Interviewer: The target is a HicA family toxin from a type II toxin-antitoxin system in Mycobacteriales, and the binder is a nanobody. Residues are numbered sequentially along each chain.

Target sequence: MGDGEFPSLKATKLLQILKKRLGYTVVKGSRKGGGSHCDLVADGRKKIRWAFHNKVSVPPRSVKSVLVDQAGLTVEEAKEVLGIV
Starting nanobody: QVQLQESGGGLVQPGGSLRLSCAASGSIPGFFRMGWYRQAPGKQREPVAISFTAGPPKYAEPVKGRFTISRDNAQNKVYLQMNSLKPEDTAVYYCWLRAVGLTGESWGQGTQVTVSS

Structure prediction before any mutation:
């Protein structure tokens, strides 16, 4: 799968994927030091700490980390969710 | 909870064709795989064809070139076109669904396919 195995994505696009494809919802709660940052939760999945500003382009390593490390998908599942098989 | 309803099974002569259909209803996950498994008498249930959310479907080796899985995501349906049927294809065929990255599976009740002279 070469370099760029995972794409960069606008934060809004990645968030839309998490919500629409994986069922995450935003949990508005206080975090130490963060007013606008939040947790994402979905039934049966690991919690995601969401700290990206809407206008940020999320780099490939961070896209992978969100889907694989935080959400708990395998690399193959993450690629399937992104449509990059 | 997801409910799966199969249809299209029956009795067919060797060399014939059948088309199985499966409709998903209920609390359908946002991103899910669908497919078909089968179970012949005295054997374990085995995968036949799996439609992934992206990329090509996967087929069990004995059915490659003869069976084609297709999917209507707008209606949450999956189909199995079975051509050049053989007696060894005789089995109960089960529709299957699984949300990507989760362990829970949903199964239909099965539809009998019998290939006999």
């Amino acid at each position: 799968m070469g370099d760029g195995e995972f794409p960069s994505l606008k934060a809004t696009k990645l968030l839309q994927i998490l919500k629409k494809r994986l069922g995450y919802t935003v949990v508005k709660g206080s975090r130490k030091g963060g007013g606008s940052h939040c947790d994402l939760v979905a039934d049966g999945r690991k919690k995601i700490r969401w700290a990206f500003h809407n206008k940020v382009s999320v780099p490939p390593r961070s896209v992978k980390s969100v889907l694989v490390d935080q959400a708990g998908l395998t690399v193959e599942e993450a690629k399937e969710v992104l449509g990059i098989v | 909870q997801v409910q799966l309803q199969e249809s299209g099974g029956g009795l067919v002569q060797p060399g014939g064709s059948l088309r199985l259909s499966c409709a998903a209803s209920g609390s359908i996950p946002g991103f899910f795989r669908m497919g078909w498994y089968r179970q012949a008498p005295g054997k374990q249930r085995e995968p036949v064809a799996i439609s992934f959310t992206a990329g090509p479907p996967k087929y069990a080796e004995p059915v490659k070139g003869r069976f084609t899985i297709s999917r209507d995501n707008a209606q949450n349906k999956v189909y199995l076109q079975m051509n050049s049927l053989k007696p060894e294809d005789t089995a109960v065929y089960y529709c299957w669904l699984r949300a990507v990255g989760l362990t829970g599976e949903s199964w239909g009740q099965g539809t009998q396919v019998t290939v006999s002279s």

Every structure here is a computed model, and every verdict on binding comes from scoring those models, not from an experiment. The first candidate pairs Phe31Glu in CDR1 with Val100Asn in CDR3. What do the old residues do?

Designer: Phe31 shares a backbone-to-backbone hydrogen bond with target Arg21 and packs against Arg21 and Val81. Val100 hydrogen-bonds through its backbone to Arg45 and rests on Glu77. With both changes, computed binding goes down, and the baseline stays. The model finds no reliable placement for either new residue. Swapping two greasy side chains for polar ones probably costs packing, but the pair can't be separated.

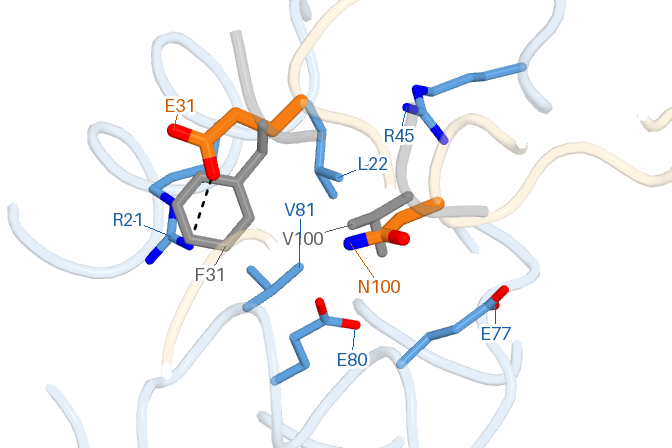
Phe31Glu and Val100Asn near target residues Arg21, Glu77, Glu80 and Val81, with old side chains gray, new ones orange and target residues blue. Only one of the repeated predictions is pictured each time, with dashes for its possible hydrogen bonds; the discussion ignores those that don't recur across predictions.

Interviewer: Next, Gly101Arg, alone, in CDR3.

Designer: Gly101 has only slight contact with target Arg45, Leu73 and Glu77. The change is predicted to be strongly deleterious, so the baseline is kept. Arg101 has no dependable modelled position. Glu77 offers an opposite charge, but the likely problem is bulk where glycine had none.

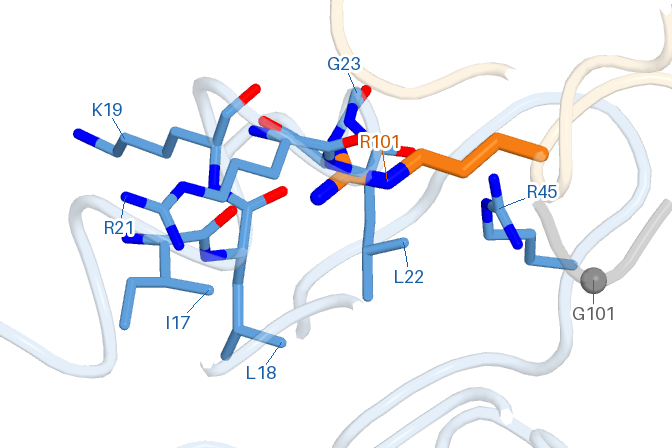
Gly101Arg laid onto the earlier design's pose, with target residues including Arg21, Leu22 and Arg45.

Interviewer: Then four changes together: Gly30Val and Arg33Tyr in CDR1, Phe52Leu and Thr53Trp in CDR2.

Designer: Gly30 sits lightly by target Lys20 and Arg21. The other three meet Glu80: Arg33 by a salt bridge, Phe52 by packing, and Thr53 by packing and hydrogen bonds. The modelled interface deteriorates, and the candidate is dropped. None of the four new residues is placed with confidence. Losing Arg33's charge opposite Glu80 may contribute, though the group hides each share.

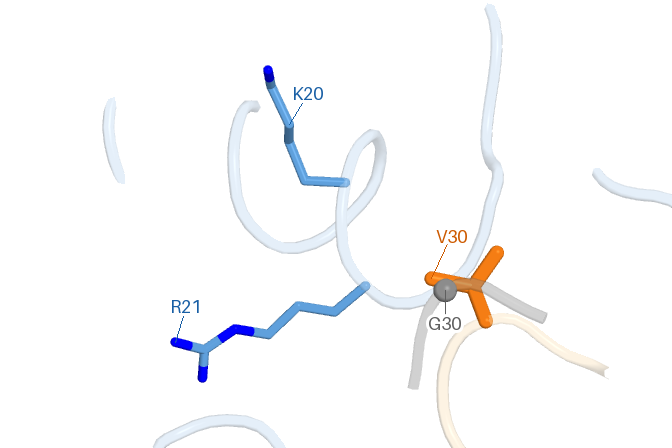
Gly30Val beside target residues Lys20 and Arg21.

Interviewer: What about Ala54Leu in CDR2?

Designer: Ala54 packs on target Glu80 and Val85. With leucine, predicted affinity is higher, and this becomes the baseline. Leu54 packs on Gly83, while Phe31 and Val100 gain contact with Glu80. Thr53 loses its contacts with Glu80, so the gain isn't free. A larger greasy side chain probably fills this spot better.

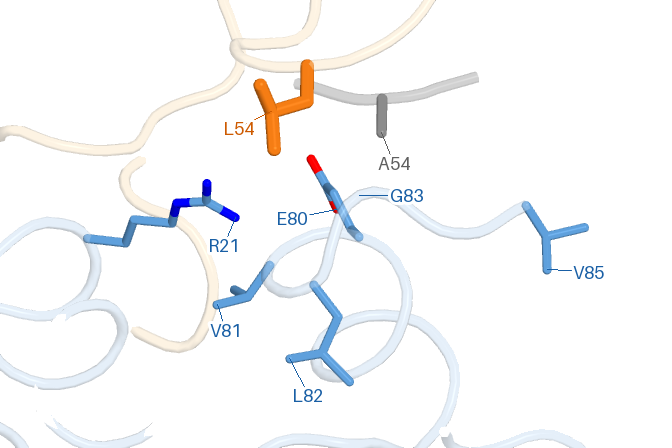
Ala54Leu near target residues Glu80, Gly83 and Val85.

Interviewer: On that baseline, Gly30Arg.

Designer: Gly30 just grazes target Arg21. The change is predicted to be beneficial and is carried forward. Yet Arg30 makes only light contact with Lys20 and Arg21, both positively charged like itself. The contacts don't explain the gain.

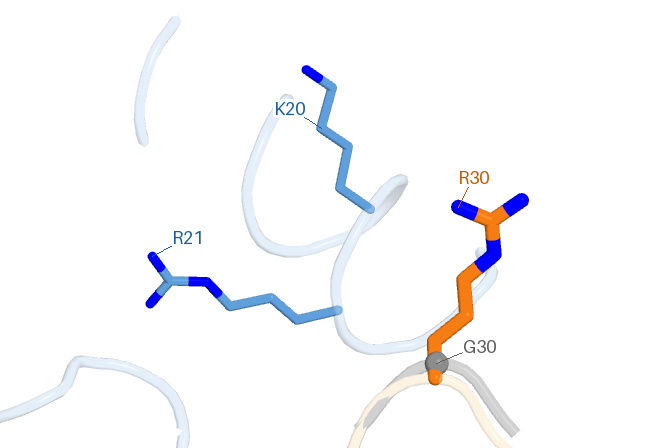
Gly30Arg beside target residues Lys20 and Arg21.

Interviewer: Now Arg33Ser, on its own.

Designer: Arg33 packs on target Glu80 and forms a salt bridge with it. Removing it is predicted to destabilize the complex severely, so arginine stays. Ser33 has no trustworthy pose. The simplest inference is that a small, neutral side chain can't replace the positive charge facing Glu80.

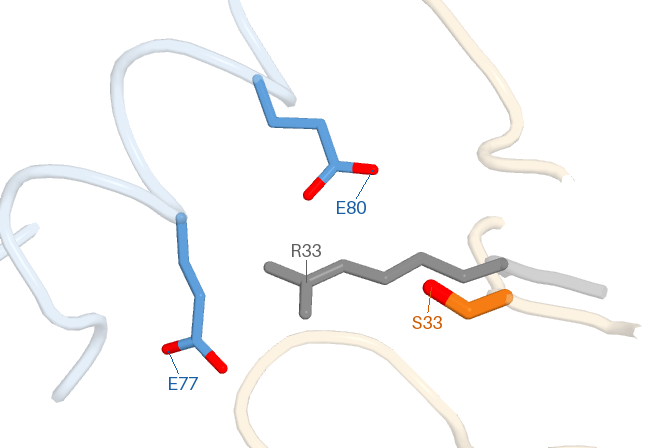
Arg33Ser near target residues Glu77 and Glu80.

Interviewer: Leu102Tyr, in CDR3?

Designer: Leu102 packs on target Gly44 and Arg45. Despite some new contacts, the tyrosine candidate scores below the baseline: predicted affinity is lower, and leucine remains. Tyr102 keeps that packing, and its side chain hydrogen-bonds to Arg45 and to the backbone of Asp43. Meanwhile, Val100 loses its packing on Glu80. Perhaps the bulkier ring disturbs its neighbour.

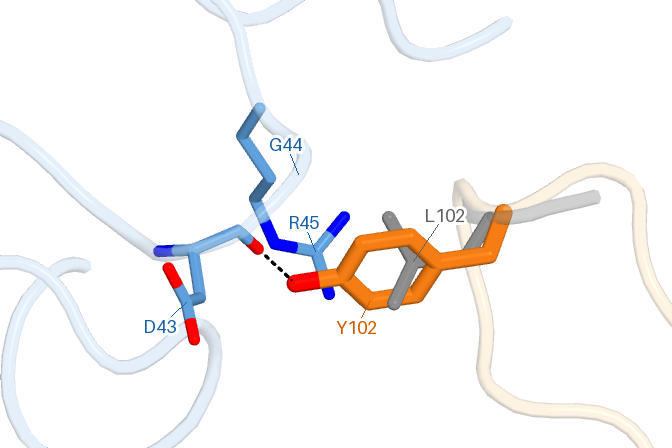
Leu102Tyr near target residues Asp43, Gly44 and Arg45.

Interviewer: Two aromatic changes in CDR1 follow: Phe31Trp and Arg33Tyr.

Designer: Phe31 now packs on target Arg21, Glu80 and Val81, and Arg33 still holds its salt bridge to Glu80. Computed binding goes down sharply, and neither change is kept. Both new side chains lack a confident placement. Tyrosine can't supply arginine's positive charge, which may matter most, but tryptophan's part is unresolved.

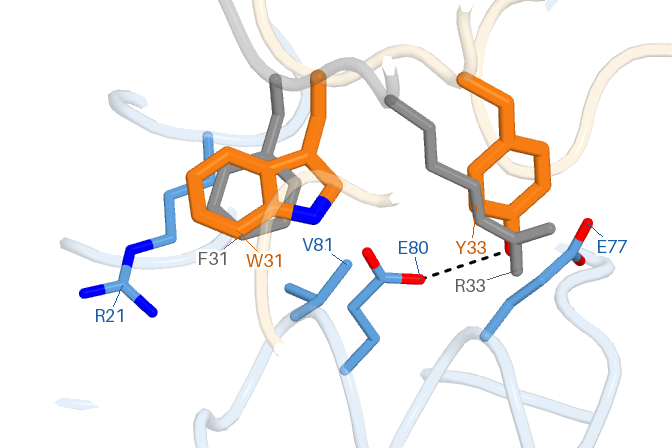
Phe31Trp and Arg33Tyr near target residues Arg21, Glu77, Glu80 and Val81.

Interviewer: Back to CDR2, with Leu54Asn.

Designer: Leu54 packs on target Gly83. The modelled interface deteriorates badly with asparagine, so the baseline is unchanged. Asn54 does touch Glu80 and Gly83, and its side chain hydrogen-bonds to Glu80's backbone. But Arg33 and Val100 lose their packing on Glu80. A polar side chain seems a poor substitute for a greasy one here, even with an added hydrogen bond.

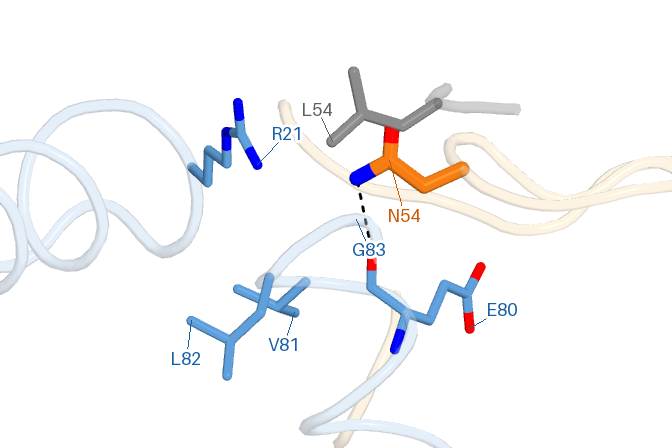
Leu54Asn near target residues Glu80, Leu82 and Gly83.

Interviewer: Phe31Leu comes with Gly101Ile.

Designer: Phe31 packs on target Arg21, Glu80 and Val81; Gly101's backbone hydrogen-bonds to Glu77. Together the changes are predicted to be highly deleterious, and the baseline holds. Neither residue settles into a reliable pose. The added bulk at 101 is a plausible cause, given the arginine result, but losing Phe31's ring could also contribute.

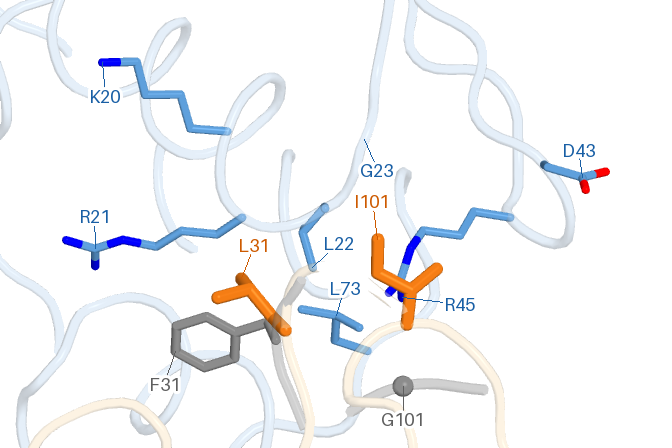
Phe31Leu and Gly101Ile laid onto the earlier design's pose, with target residues including Arg21, Arg45 and Leu73.

Interviewer: Gly101Asn tests a smaller, polar side chain at that position.

Designer: The glycine it replaces has that backbone hydrogen bond to target Glu77. Predicted affinity is much lower, and glycine is retained. Asn101 can't be placed confidently. Since this change stands alone, it suggests that even a moderate side chain is too much here.

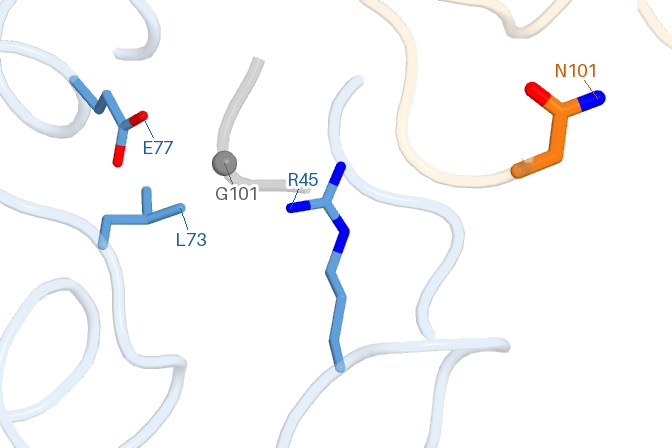
Gly101Asn laid onto the earlier design's pose, near target residues Arg45, Leu73 and Glu77.

Interviewer: Phe31Ser and Leu102Glu, together?

Designer: Phe31 covers target Arg21, Glu80 and Val81, while Leu102 lies against Gly44 and Arg45. The pair is predicted to destabilize the complex strongly and goes no further. Neither new residue has a dependable position. Glu102 would face oppositely charged Arg45, so charge alone doesn't explain the drop; lost greasy packing might.

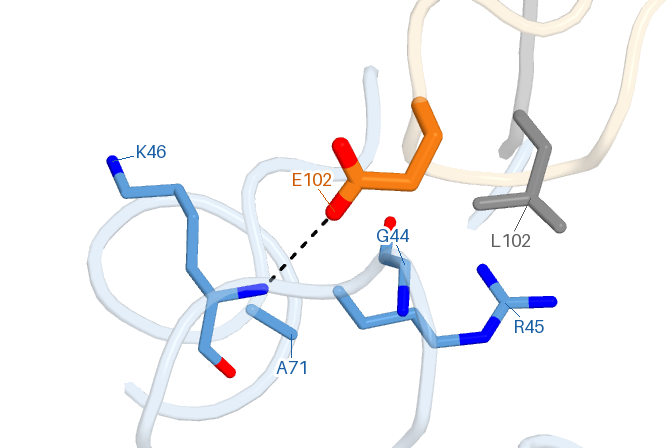
Leu102Glu near target residues Gly44, Arg45, Lys46 and Ala71.

Interviewer: A broader candidate has Phe31Gln, Phe52Arg, Val100Asp and Gly101Asn.

Designer: Phe31 packs on target Arg21, Glu80 and Val81, and Phe52 on Glu80. Val100 touches Glu77 and Glu80 and hydrogen-bonds through its backbone to Arg45; Gly101 does the same to Glu77. Computed binding falls a long way, and the baseline survives. All four replacements lack a confident pose. Gly101Asn is already harmful alone, so the others can't be judged. Asp100 would also bring negative charge towards two glutamates.

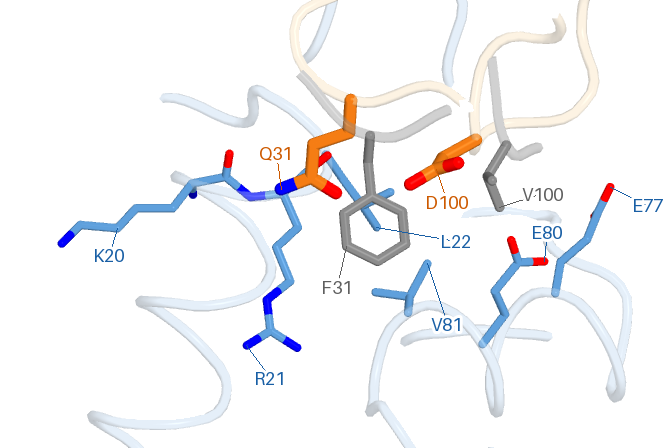
Phe31Gln and Val100Asp laid onto the earlier design's pose, near target residues Arg21, Glu77, Glu80 and Val81.

Interviewer: Leu54Arg, by itself?

Designer: Leu54 is the residue packed on target Gly83. Arginine is predicted to be very damaging, so leucine stays. Arg54 still packs on Gly83 but lies close to Arg21, a like charge. Arg33 and Val100 again lose packing on Glu80. Repulsion from Arg21 is a reasonable suspect.

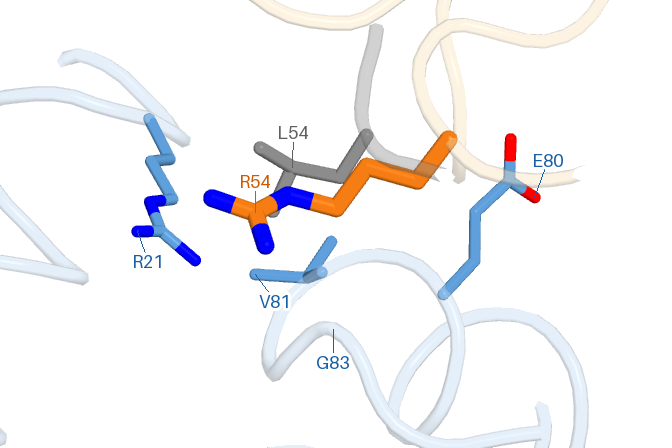
Leu54Arg near target residues Arg21, Glu80, Val81 and Gly83.

Interviewer: And Gly101Leu, a greasy choice?

Designer: Gly101 offers target Glu77 its backbone hydrogen bond. With leucine, the modelled interface is far worse, and the change is rejected. Leu101 has no confident placement. Charged, polar and greasy side chains have now all failed here alone, which points to size rather than polarity.

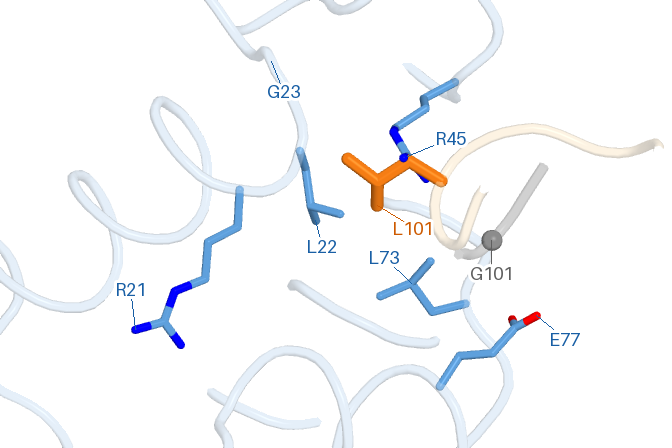
Gly101Leu laid onto the earlier design's pose, with target residues including Arg45, Leu73 and Glu77.

Interviewer: Leu54Arg returns, this time with Phe31Pro.

Designer: Leu54 packs on target Gly83, and Phe31 on Arg21, Glu80 and Val81. Predicted affinity is lower, though the drop is smaller than with Leu54Arg alone; the baseline stands. Pro31 packs on Arg21 and Leu22, and Arg54 on Arg21, Glu80 and Val81. Thr53 regains hydrogen bonds to Glu80, and Arg30's backbone gains one to Arg45. But Arg33 and Val100 lose packing on Glu80, and Leu102 loses Gly44. Arg54 still sits near the like charge of Arg21.

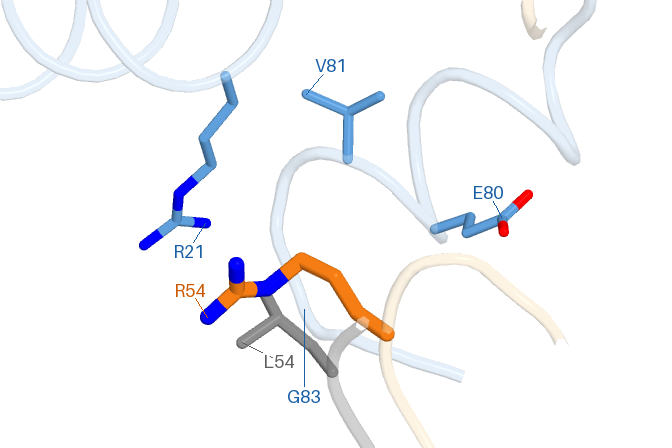
Leu54Arg, from the candidate that also carries Phe31Pro, near target residues Arg21, Glu80, Val81 and Gly83.

Interviewer: Next, Arg30Ser in CDR1 with Gly55Asn in CDR2.

Designer: Arg30 only skims target Lys20 and Arg21, and Gly55 has no steady contact. The pair is predicted to stabilize the complex, and both changes join the baseline. Ser30 packs on Arg21; Asn55 lightly meets Glu80, Gly83, Ile84 and Val85. Removing a positive charge near Lys20 and Arg21 may help, but the credit can't be divided.

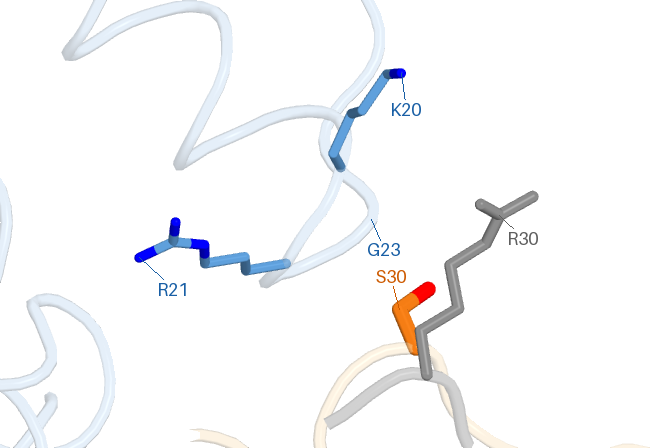
Arg30Ser near target residues Lys20, Arg21 and Gly23.

Interviewer: Another four: Ser30Gly, Thr53Asn, Ala99Ile and Leu102Ile.

Designer: Ser30 packs on target Arg21, and Leu102 on Gly44 and Arg45. Thr53 and Ala99 have no steady contact. Computed binding goes up, and all four changes are adopted. Gly30 and Ile99 make only light contacts, Ile99 with Arg45; Asn53 has none that last. Ile102 packs on Arg45. Phe31 regains its backbone hydrogen bond with Arg21 but loses packing on Glu80. Extra greasy surface near Arg45 may help, though no single change can claim the gain.

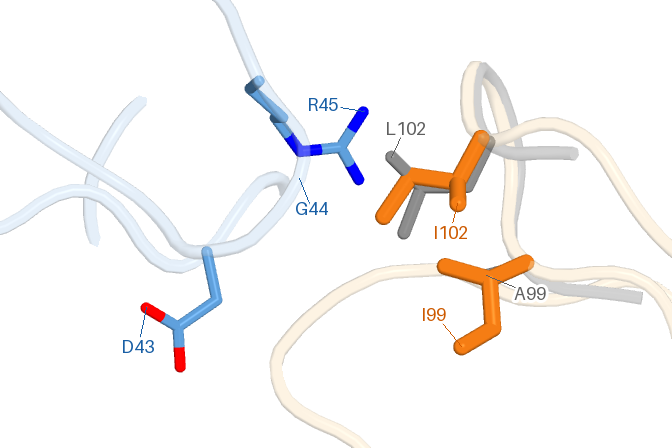
Ala99Ile and Leu102Ile near target residues Asp43, Gly44 and Arg45.

Interviewer: Where does that leave the design?

Designer: That last candidate is the overall best, with predicted binding far better than the start's. It carries Thr53Asn, Ala54Leu, Gly55Asn, Ala99Ile and Leu102Ile; position 30 is glycine again.

Final nanobody: QVQLQESGGGLVQPGGSLRLSCAASGSIPGFFRMGWYRQAPGKQREPVAISFNLNPPKYAEPVKGRFTISRDNAQNKVYLQMNSLKPEDTAVYYCWLRIVGITGESWGQGTQVTVSS

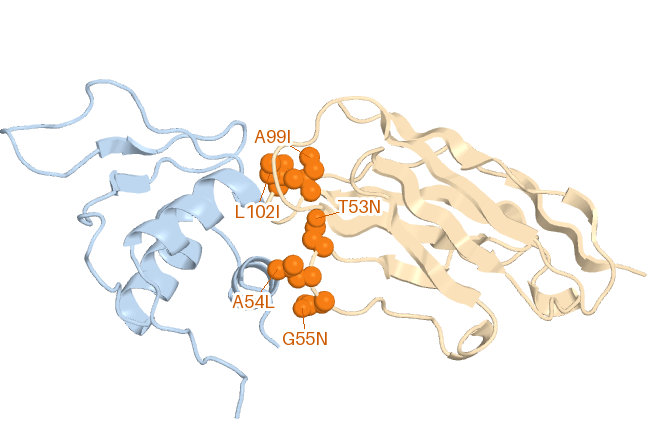
The whole final complex, with the target pale blue, the nanobody pale orange and the side chains that differ from the start shown as orange spheres.

Interviewer: So what does this target want from a binder?

Designer: The predictions favor a positive charge at binder position 33, facing target Glu80: serine alone fails badly, and tyrosine appears only in losing groups. They favor leucine at 54, against Gly83, over alanine, asparagine or arginine. At 101 they favor glycine, whose backbone reaches Glu77; avoid any side chain tried there.

At 102, a compact greasy residue against Arg45 looks best. Tyrosine is worse alone, glutamate fails in a pair, and isoleucine succeeds only within a group. Keeping Phe31, Phe52 and Val100 is the cautious choice: every replacement tried sits in a losing combination, so none is condemned by itself. Position 30 is more tolerant, with arginine, serine and glycine all appearing in improved candidates. Finally, an added hydrogen bond is no guarantee: Leu54Asn and Leu102Tyr each gain one, yet both are predicted to bind less well.